Fitting an antibody to a bacterial DUF4258 domain-containing protein

This site sets positively charged lysines and arginines beside oily and aromatic side chains. A binder has to cover the nonpolar surface without stripping water from charged groups and leaving them unpartnered.

Target sequence: MDKNYGNVIWTNHVLQRLTERHISQADSWATWRNPDNSRYAASRSAWVYYRTIGGKKFEVVAKKNKQGQWVILSVWCKPVFKNKSKQSKSNSFWKLILNQLFW

Starting antibody Fv: VH: EVQLVQSGAEVKKPGASVKVSCEASGYTFTTYVHNWVRQATGQGPEWMGWMLQEYNLDGYAQKFQGRVTLTGDTSISTAYMELSSLRSEDTAVYYCARDKNPYYDDFIWFFALWGRGTLVTVSS VL: DIVMTQSPSILSASVGDRVTITCRASQTVGNYLAWYQQKPAEAPKLLIYKASNLHSGVPSRFSGSGSGTEFTLTISSLQPDDFGIYYCQQSYGLPLNFGQGTKVEIK

Here is the predicted structure of the unmutated complex.
């Protein structure tokens, strides 16, 4: 894992989570760089980027630091579910994660 | 011994600026988020902003946006809060506070370690 | 902003009493709530984090409960050292708001 992949900063925490969760750094970067959707989360003071790649929905949280550099703060992905029950529980999980300040 | 040591009390005139220091010891300064919280007499604490030195990240309560600047000096493990355009309403005790956990270990935004506070008095 | 409202504002109690303080959030904060104790001329001290977890070194007579919008701090048997002001604080979203405080004083 490259801490400067794609000319953005990846925290040690994020790099560890990518390894632990088997999440592609390239796909995470693509989600930040060319998202399907994005929003500013005032409650986190950060941007949230979404993209579906290879049957997985990615969520990347990023913020500019004091030097104007982008820092990747959080990365999650989940399979796209067909079952409404699992999708409903998965959506509740994402809402909790999205509403936390950093994670 | 894990502690935060703040600079001494200050008296300022309206329109001036103040810079309060907060020196950390007993832990790795750069990996914890440091927060600034103020408290006027007879009132509850008021959160002002946060800083994470390792990645040069900061954030501010909207009320203070444009007047407060949070910085750090890694070489002396010290956080700074500078508040400009002071008014009498800014008279308060200013605290630095650290999160219970480092950023990389279940960081949760609950303040387990506090400095003793710095009284800033703005006299008209 | 998430507004944190405590009740009561002042609570008079005797040593040995069971004391209950309530904190309400204007919107859900999940379990991202802490309780602090503050004595005169001192910084706040963390008692409870994540609604119900006792911080290291805090006496077991302190307990927290609740989730979502309503939270309770309980002192099972009030001790002389427990008089002071108690604050709740949410960490669900910025800004990190505190309640207005509950003063616990000797009856």
């Amino acid at each position: 894992m490259d801490k400067n992949y794609g000319n953005v900063i990846w925290t040690n925490h994020v790099l560890q989570r990518l390894t632990e969760r088997h999440i592609s750094q390239a796909d995470s970067w693509a989600t930040w760089r060319n998202p399907d959707n994005s929003r500013y989360a005032a409650s986190r003071s950060a941007w949230v980027y979404y993209r579906t790649i290879g049957g997985k929905k990615f969520e990347v949280v990023a913020k500019k630091n004091k030097q104007g550099q982008w820092v990747i703060l959080s990365v999650w992905c989940k399979p796209v579910f067909k079952n409404k029950s699992k999708q409903s529980k998965s959506n509740s999980f994402w809402k909790l994660i999205l509403n936390q300040l950093f994670w | 011994e894990v502690q935060l040591v703040q600079s001494g009390a200050e008296v300022k005139k309206p329109g001036a600026s103040v810079k309060v220091s907060c020196e950390a010891s007993g832990y790795t300064f750069t990996t914890y988020v440091h927060n600034w919280v103020r408290q006027a007499t007879g009132q509850g604490p008021e959160w002002m902003g946060w800083m994470l030195q390792e990645y040069n990240l900061d954030g501010y309560a909207q009320k203070f946006q444009g007047r407060v600047t949070l910085t750090g000096d890694t070489s002396i493990s010290t956080a700074y809060m500078e508040l400009s355009s002071l008014r009498s309403e800014d008279t308060a005790v200013y605290y630095c506070a650290r999160d219970k956990n480092p950023y990389y270990d279940d960081f949760i935004w609950f303040f387990a370690l506090w400095g003793r506070g710095t009284l800033v008095t703005v006299s008209s | 902003d998430i507004v944190m409202t405590q009740s009561p504002s002042i609570l008079s109690a005797s040593v040995g009493d069971r004391v209950t303080i309530t904190c309400r959030a204007s919107q859900t904060v999940g379990n991202y709530l802490a309780w602090y104790q503050q004595k005169p001329a001192e910084a706040p001290k963390l008692l409870i984090y994540k609604a119900s977890n006792l911080h290291s070194g805090v006496p077991s007579r302190f307990s927290g409960s609740g989730s979502g919008t309503e939270f309770t701090l309980t002192i099972s048997s009030l001790q002389p050292d427990d008089f002071g002001i108690y604050y709740c604080q949410q960490s669900y979203g910025l800004p990190l708001n505190f309640g207005q405080g509950t003063k616990v004083e000797i009856k």

All structures and binding effects described here come from computer prediction, and none from laboratory measurement. H: and L: mark the antibody's heavy and light chains, numbered sequentially along each; unprefixed residues belong to the target. Each mutant is compared with its parent, the best design so far.

1. H:Asp58 in CDR-H2 rests against Lys66, and H:Tyr103 in CDR-H3 against Thr11 and Trp103. Would H:Asp58Ser/H:Tyr103Arg strengthen the predicted grip? No, it weakens it greatly, and the parent stays. The mutant has no reliable pose. Losing an acid and adding a base may suit this positive site poorly, but neither substitution can be blamed individually.

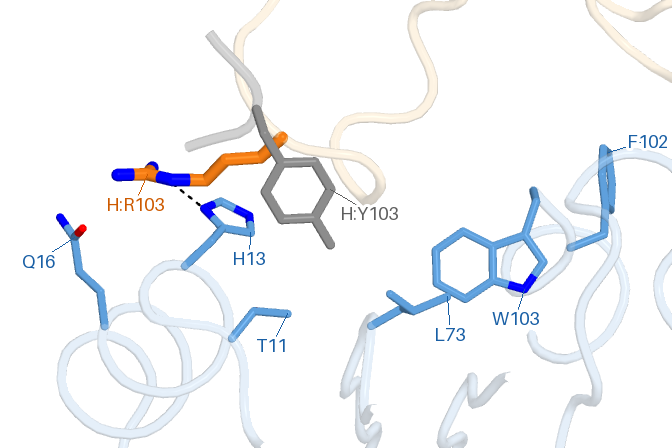
H:Tyr103Arg is shown near Thr11 and Trp103, with the old side chain gray, the new one orange and target residues blue. Dashes in these pictures mark polar contacts in a single prediction; a bond that most other predictions lack is treated as absent in the text.

2. Does H:Asp58Glu, which lengthens the acid lying against Lys66, improve predicted binding? No, it makes binding worse and is dropped. Glutamate keeps the contact and even forms a salt bridge with Lys66, so the contacts do not explain the loss. The longer, more flexible chain may cost more to hold in place.

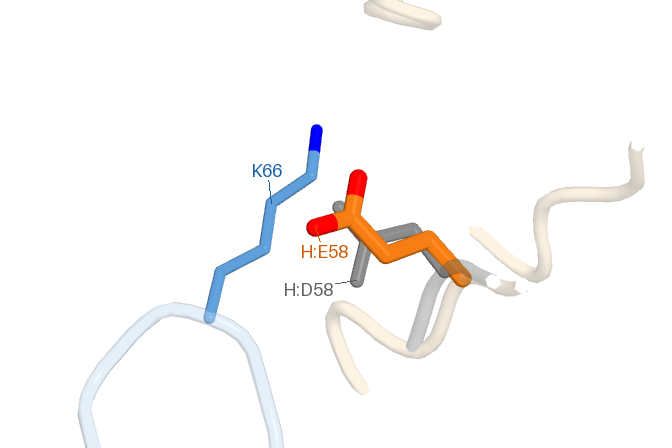
H:Asp58Glu is shown with Lys66.

3. H:Tyr55 in CDR-H2 lies on Ile9 and Thr11 and hydrogen-bonds to the Asn12 backbone, while its own backbone bonds to Asn65. L:Leu94 in CDR-L3 touches Ser43 and Leu101 and pairs backbones with Ser43. Does H:Tyr55Trp/L:Leu94Phe improve complementarity? No, predicted binding worsens sharply, and the parent stands. No dependable pose emerges; either larger side chain might crowd its site, and tryptophan lacks tyrosine's hydroxyl.

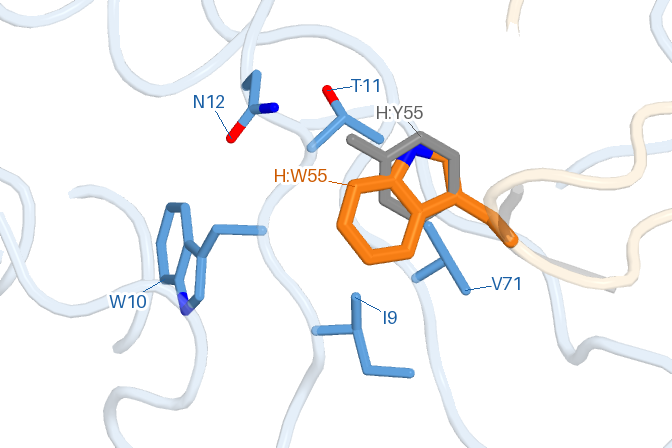
H:Tyr55Trp, overlaid on the parent's pose, is shown with Ile9, Thr11 and Asn12.

4. H:Phe107 in CDR-H3 sits against Phe102, and L:Gly93 in CDR-L3 grazes Ser43 and Leu101. Is the antibody predicted to bind worse after H:Phe107Arg/L:Gly93Ser? No, it binds better and becomes the parent. The arginine finds no stable contact and the serine only brushes Ser43, leaving the gain unexplained. Replacing glycine could steady the loop, but the two effects are not separated.

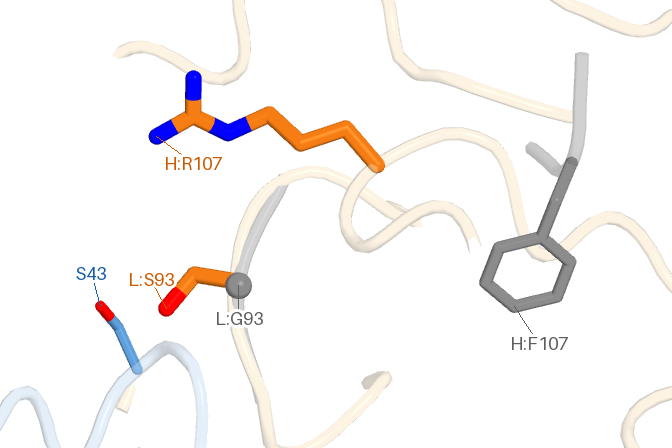
H:Phe107Arg/L:Gly93Ser is shown near Ser43, with the old binder overlaid on the new pose.

5. L:Leu94 now lies against Ser43 and Arg44, still pairing backbones with Ser43. Would L:Leu94Glu tighten the modelled grip? Yes, it strengthens binding and is carried forward. Glutamate preserves the Ser43 contacts and adds a hydrogen bond to Ser45, while H:Asn56 settles against Lys66. An acid probably suits this polar loop better than leucine, although no salt bridge to Arg44 appears.

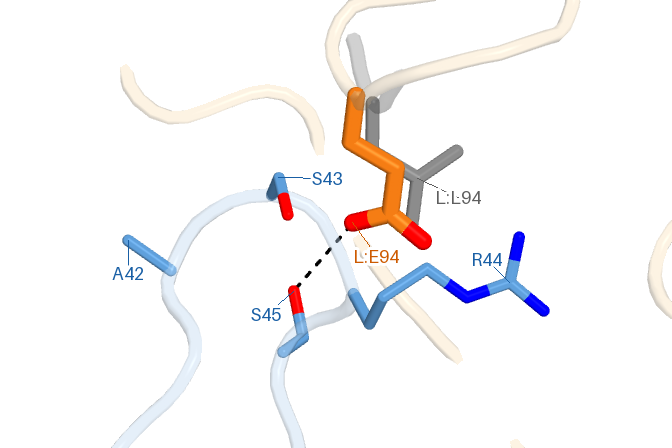
L:Leu94Glu is shown with Ser43, Arg44 and Ser45.

6. H:Arg107 sits close to the like charge of Arg44. Does reverting it with H:Arg107Phe improve predicted binding? No, it is roughly neutral, so arginine stays. Phenylalanine makes no lasting contact, though the L:Ser91 backbone gains a hydrogen bond to Arg44. In this parent, the arginine does not seem essential.

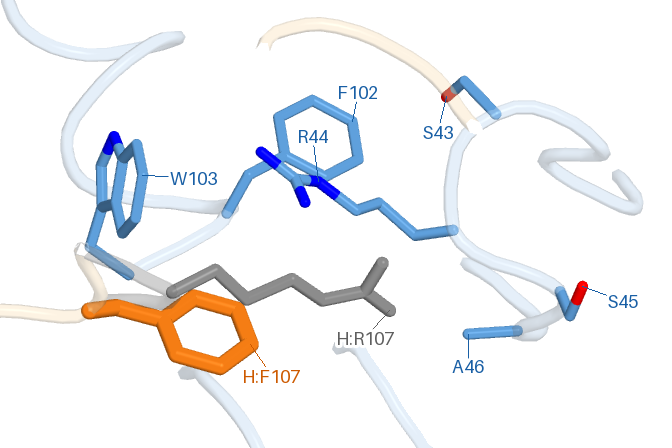
H:Arg107Phe is shown near Arg44, Phe102 and Trp103.

7. Does H:Arg107Tyr, putting a more polar ring in place of that charge near Arg44, improve complementarity? No, predicted binding is essentially unchanged, and the parent is kept. Tyrosine also finds no steady partner. With arginine and both rings performing alike, this position appears tolerant.

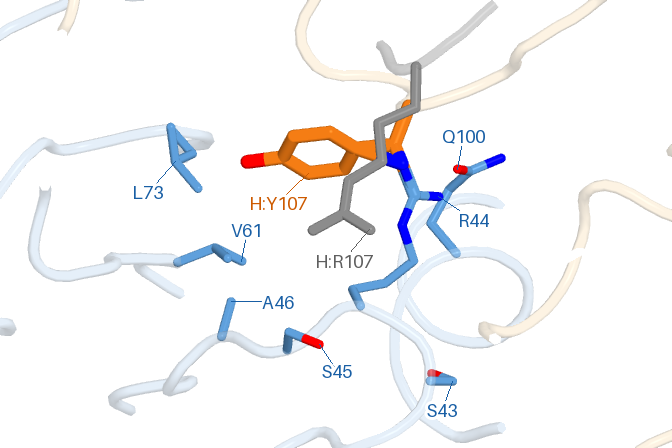
H:Arg107Tyr is shown near Ser43, Arg44 and Ser45.

8. H:Leu57 in CDR-H2 nestles against Lys63, Asn65 and Val71, while L:Ser93 skims Ser43. Is the antibody expected to bind worse after H:Leu57Thr/L:Ser93Phe? Yes, much worse, and both are discarded. Threonine reaches only Lys63, and H:Asn56 loses Asn65, although phenylalanine packs against Ser43 and H:Tyr103 gains His13. A shorter, polar side chain plausibly underfills the leucine's niche, but the phenylalanine may share the blame.

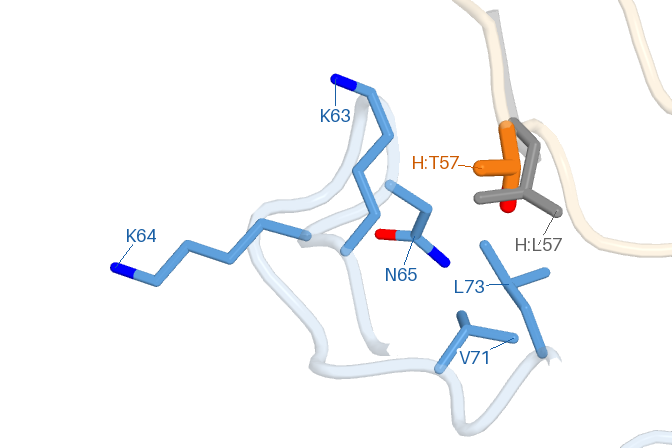
H:Leu57Thr is shown with Lys63, Asn65 and Val71.

9. In the current parent, H:Asp58 lies against Lys66 in a salt bridge, and its backbone bonds to Lys63. Would H:Asp58Asn strengthen the predicted hold? No, it weakens it, so aspartate remains. Asparagine still touches Lys66 but loses both polar links, and H:Asn56 slips off Lys66. Since glutamate also fell short, both negative charge and short reach seem to matter.

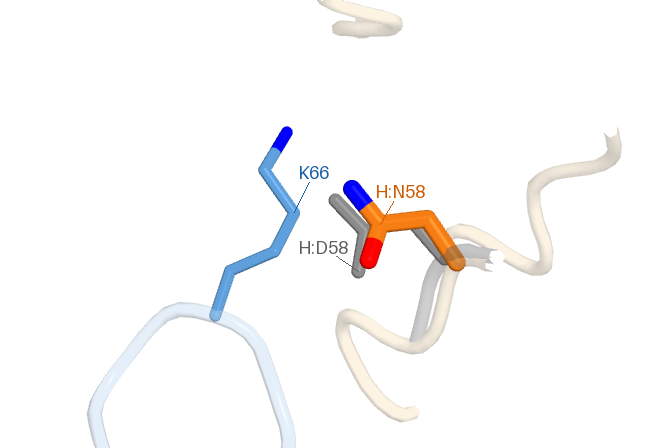
H:Asp58Asn is shown beside Lys66.

10. H:Tyr55 still covers Ile9 and Thr11 and bonds to Asn12 and Asn65. Does H:Tyr55Leu improve computed binding? No, it makes binding worse and is set aside. Only the backbone bond to Asn65 survives. Leucine apparently cannot replace the flat ring for packing or the hydroxyl that reaches the Asn12 backbone.

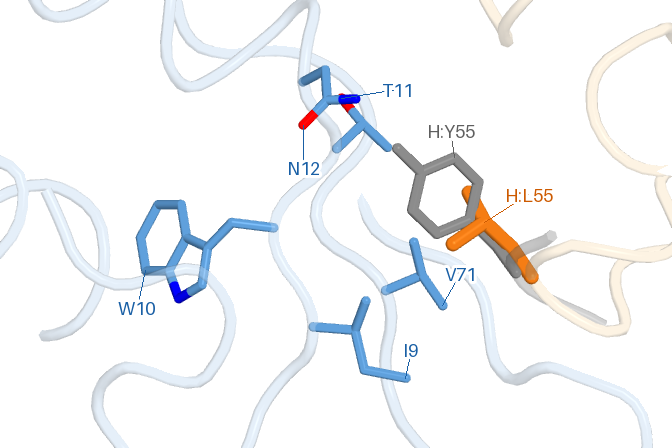
H:Tyr55Leu is shown with Ile9, Thr11 and Asn12.

11. In CDR-H3, H:Tyr104 leans on Leu73, and H:Asp106 lightly touches His13, Arg44, Phe102 and Trp103. Does H:Tyr104Arg/H:Asp106Leu improve complementarity? Yes, predicted binding improves, and this mutant becomes the parent. Arginine merely brushes His13, and leucine grazes Val61 and Leu101. Removing a poorly paired acid from largely nonpolar surroundings may help, but such faint contacts settle little, and neither substitution is tested alone.

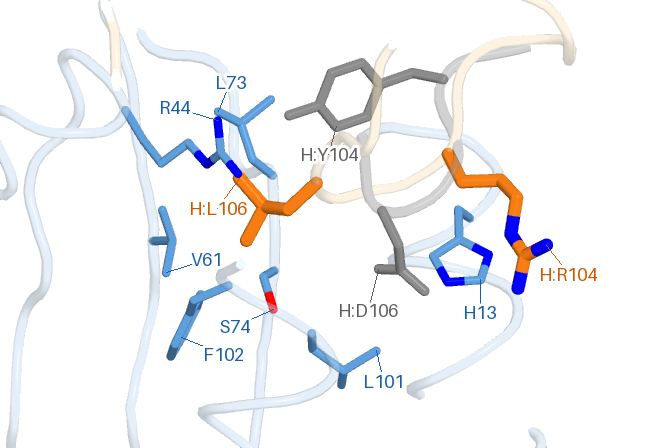
H:Tyr104Arg/H:Asp106Leu is shown with His13, Val61, Leu73 and Leu101.

12. H:Asp105 in CDR-H3 touches His13 and forms a salt bridge with Arg17; L:Tyr92 in CDR-L3 packs against and hydrogen-bonds to Trp103. Is predicted binding worse after H:Asp105Tyr/L:Tyr92Trp? No, it is about the same, and the parent stays. The new tyrosine contacts His13, Leu101 and Trp103 and hydrogen-bonds to Arg17, while the tryptophan moves to Asn99. Added packing may offset the lost interactions.

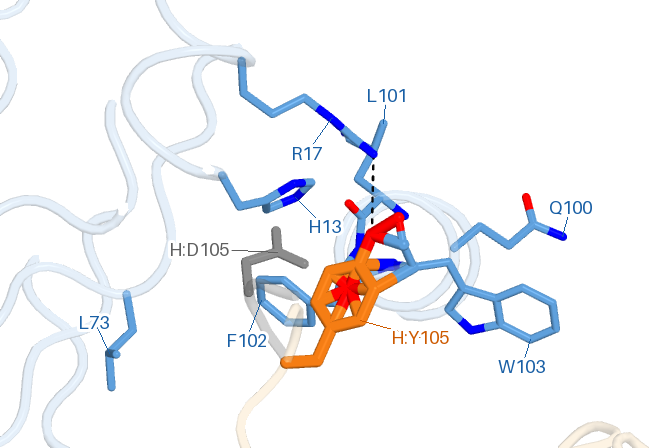
H:Asp105Tyr is shown with His13, Arg17, Leu101 and Trp103.

13. With H:Leu57 on Lys63, Asn65 and Val71, and L:Tyr92 on Trp103, would H:Leu57Phe/L:Tyr92Trp strengthen the modelled grip? No, it weakens it, and neither is kept. Phenylalanine retains leucine's partners and adds Leu73, while tryptophan leaves Trp103 and bonds to Arg44 through its backbone. H:Asp58 loses its Lys63 hydrogen bond and Lys66 salt bridge. The bulkier ring may displace that neighbor, though the tryptophan could also contribute.

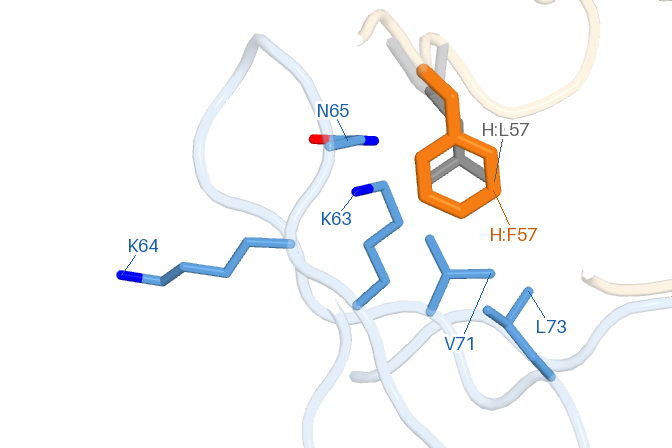
H:Leu57Phe is shown with Lys63, Asn65, Val71 and Leu73.

14. L:Tyr32 in CDR-L1 lies against Trp103 and hydrogen-bonds to its backbone, while L:Leu96 in CDR-L3 just reaches Arg44. Does L:Tyr32Val/L:Leu96Trp improve predicted binding? No, it is about neutral, leaving the parent in place. Valine has no stable contact, tryptophan only skims Ser43, and L:Tyr92 stops packing against Trp103. These contacts with the target's last residue may be worth little.

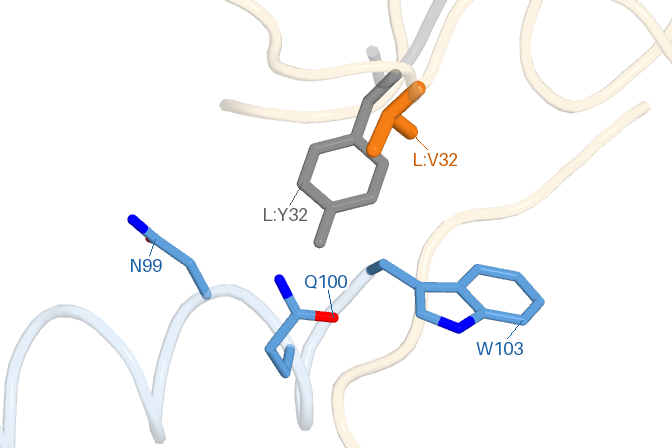
L:Tyr32Val is shown near Asn99, Gln100 and Trp103.

15. H:Asp105 meets His13 and Arg17, and L:Tyr32 holds Trp103. Does H:Asp105Glu/L:Tyr32Leu improve complementarity? No, computed binding hardly moves, and the parent is retained. Glutamate keeps the Arg17 salt bridge and His13 packing and adds a hydrogen bond to His13. Leucine makes no steady contact, and L:Tyr92 again loses its Trp103 packing. Both positions may be forgiving, or a gain may mask a loss.

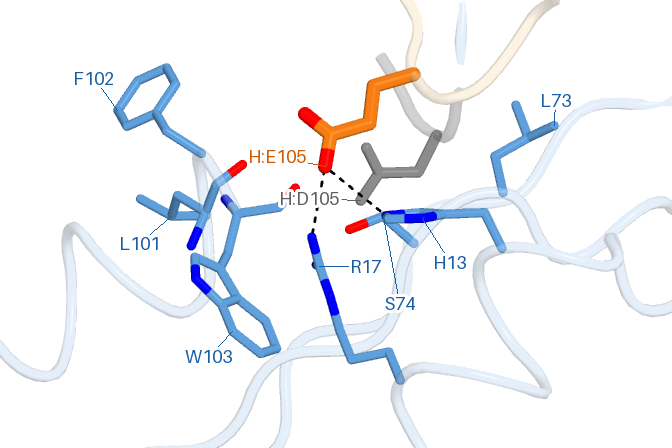
H:Asp105Glu is shown with His13 and Arg17.

The best design overall is mutant 11, which carries H:Tyr104Arg/H:Asp106Leu/H:Phe107Arg/L:Gly93Ser/L:Leu94Glu. It is predicted to bind far better than the starting antibody, with a confidently modelled interface.

Final sequence: VH: EVQLVQSGAEVKKPGASVKVSCEASGYTFTTYVHNWVRQATGQGPEWMGWMLQEYNLDGYAQKFQGRVTLTGDTSISTAYMELSSLRSEDTAVYYCARDKNPYRDLRIWFFALWGRGTLVTVSS VL: DIVMTQSPSILSASVGDRVTITCRASQTVGNYLAWYQQKPAEAPKLLIYKASNLHSGVPSRFSGSGSGTEFTLTISSLQPDDFGIYYCQQSYSEPLNFGQGTKVEIK

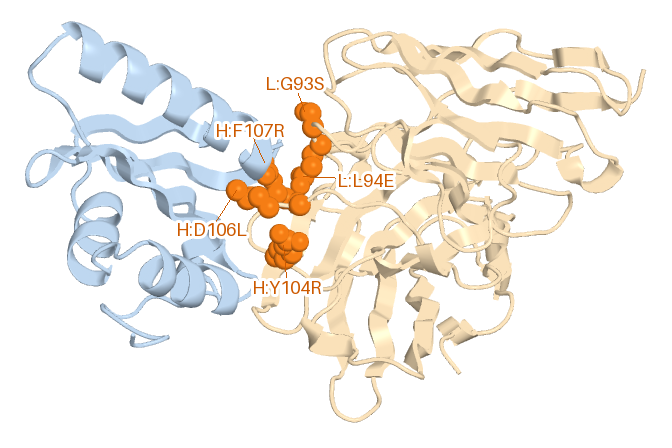
The final complex is shown with the target pale blue, the binder pale orange and side chains that differ from the start as orange spheres.

The predictions favor an interface anchored by CDR-H2: tyrosine at H:55 to cover Ile9 and Thr11 and bond to Asn12, a medium-sized nonpolar leucine at H:57 against Lys63, Asn65 and Val71, and a short acid at H:58 for Lys66. In CDR-L3, they favor glutamate at L:94 beside Ser43, Arg44 and Ser45. Serine at L:93, arginine at H:104 and leucine at H:106 are worth keeping, though each is supported only as part of a pair.

There appears to be more freedom at H:107, at L:32, and at H:105, where every residue tried keeps a polar link to Arg17. The predictions argue against removing the ring at H:55, lengthening or neutralizing H:Asp58 and, on evidence from paired substitutions, enlarging H:Tyr55 or resizing H:Leu57. An added contact alone is no assurance of better predicted binding, especially when the CDR-H2 contacts loosen.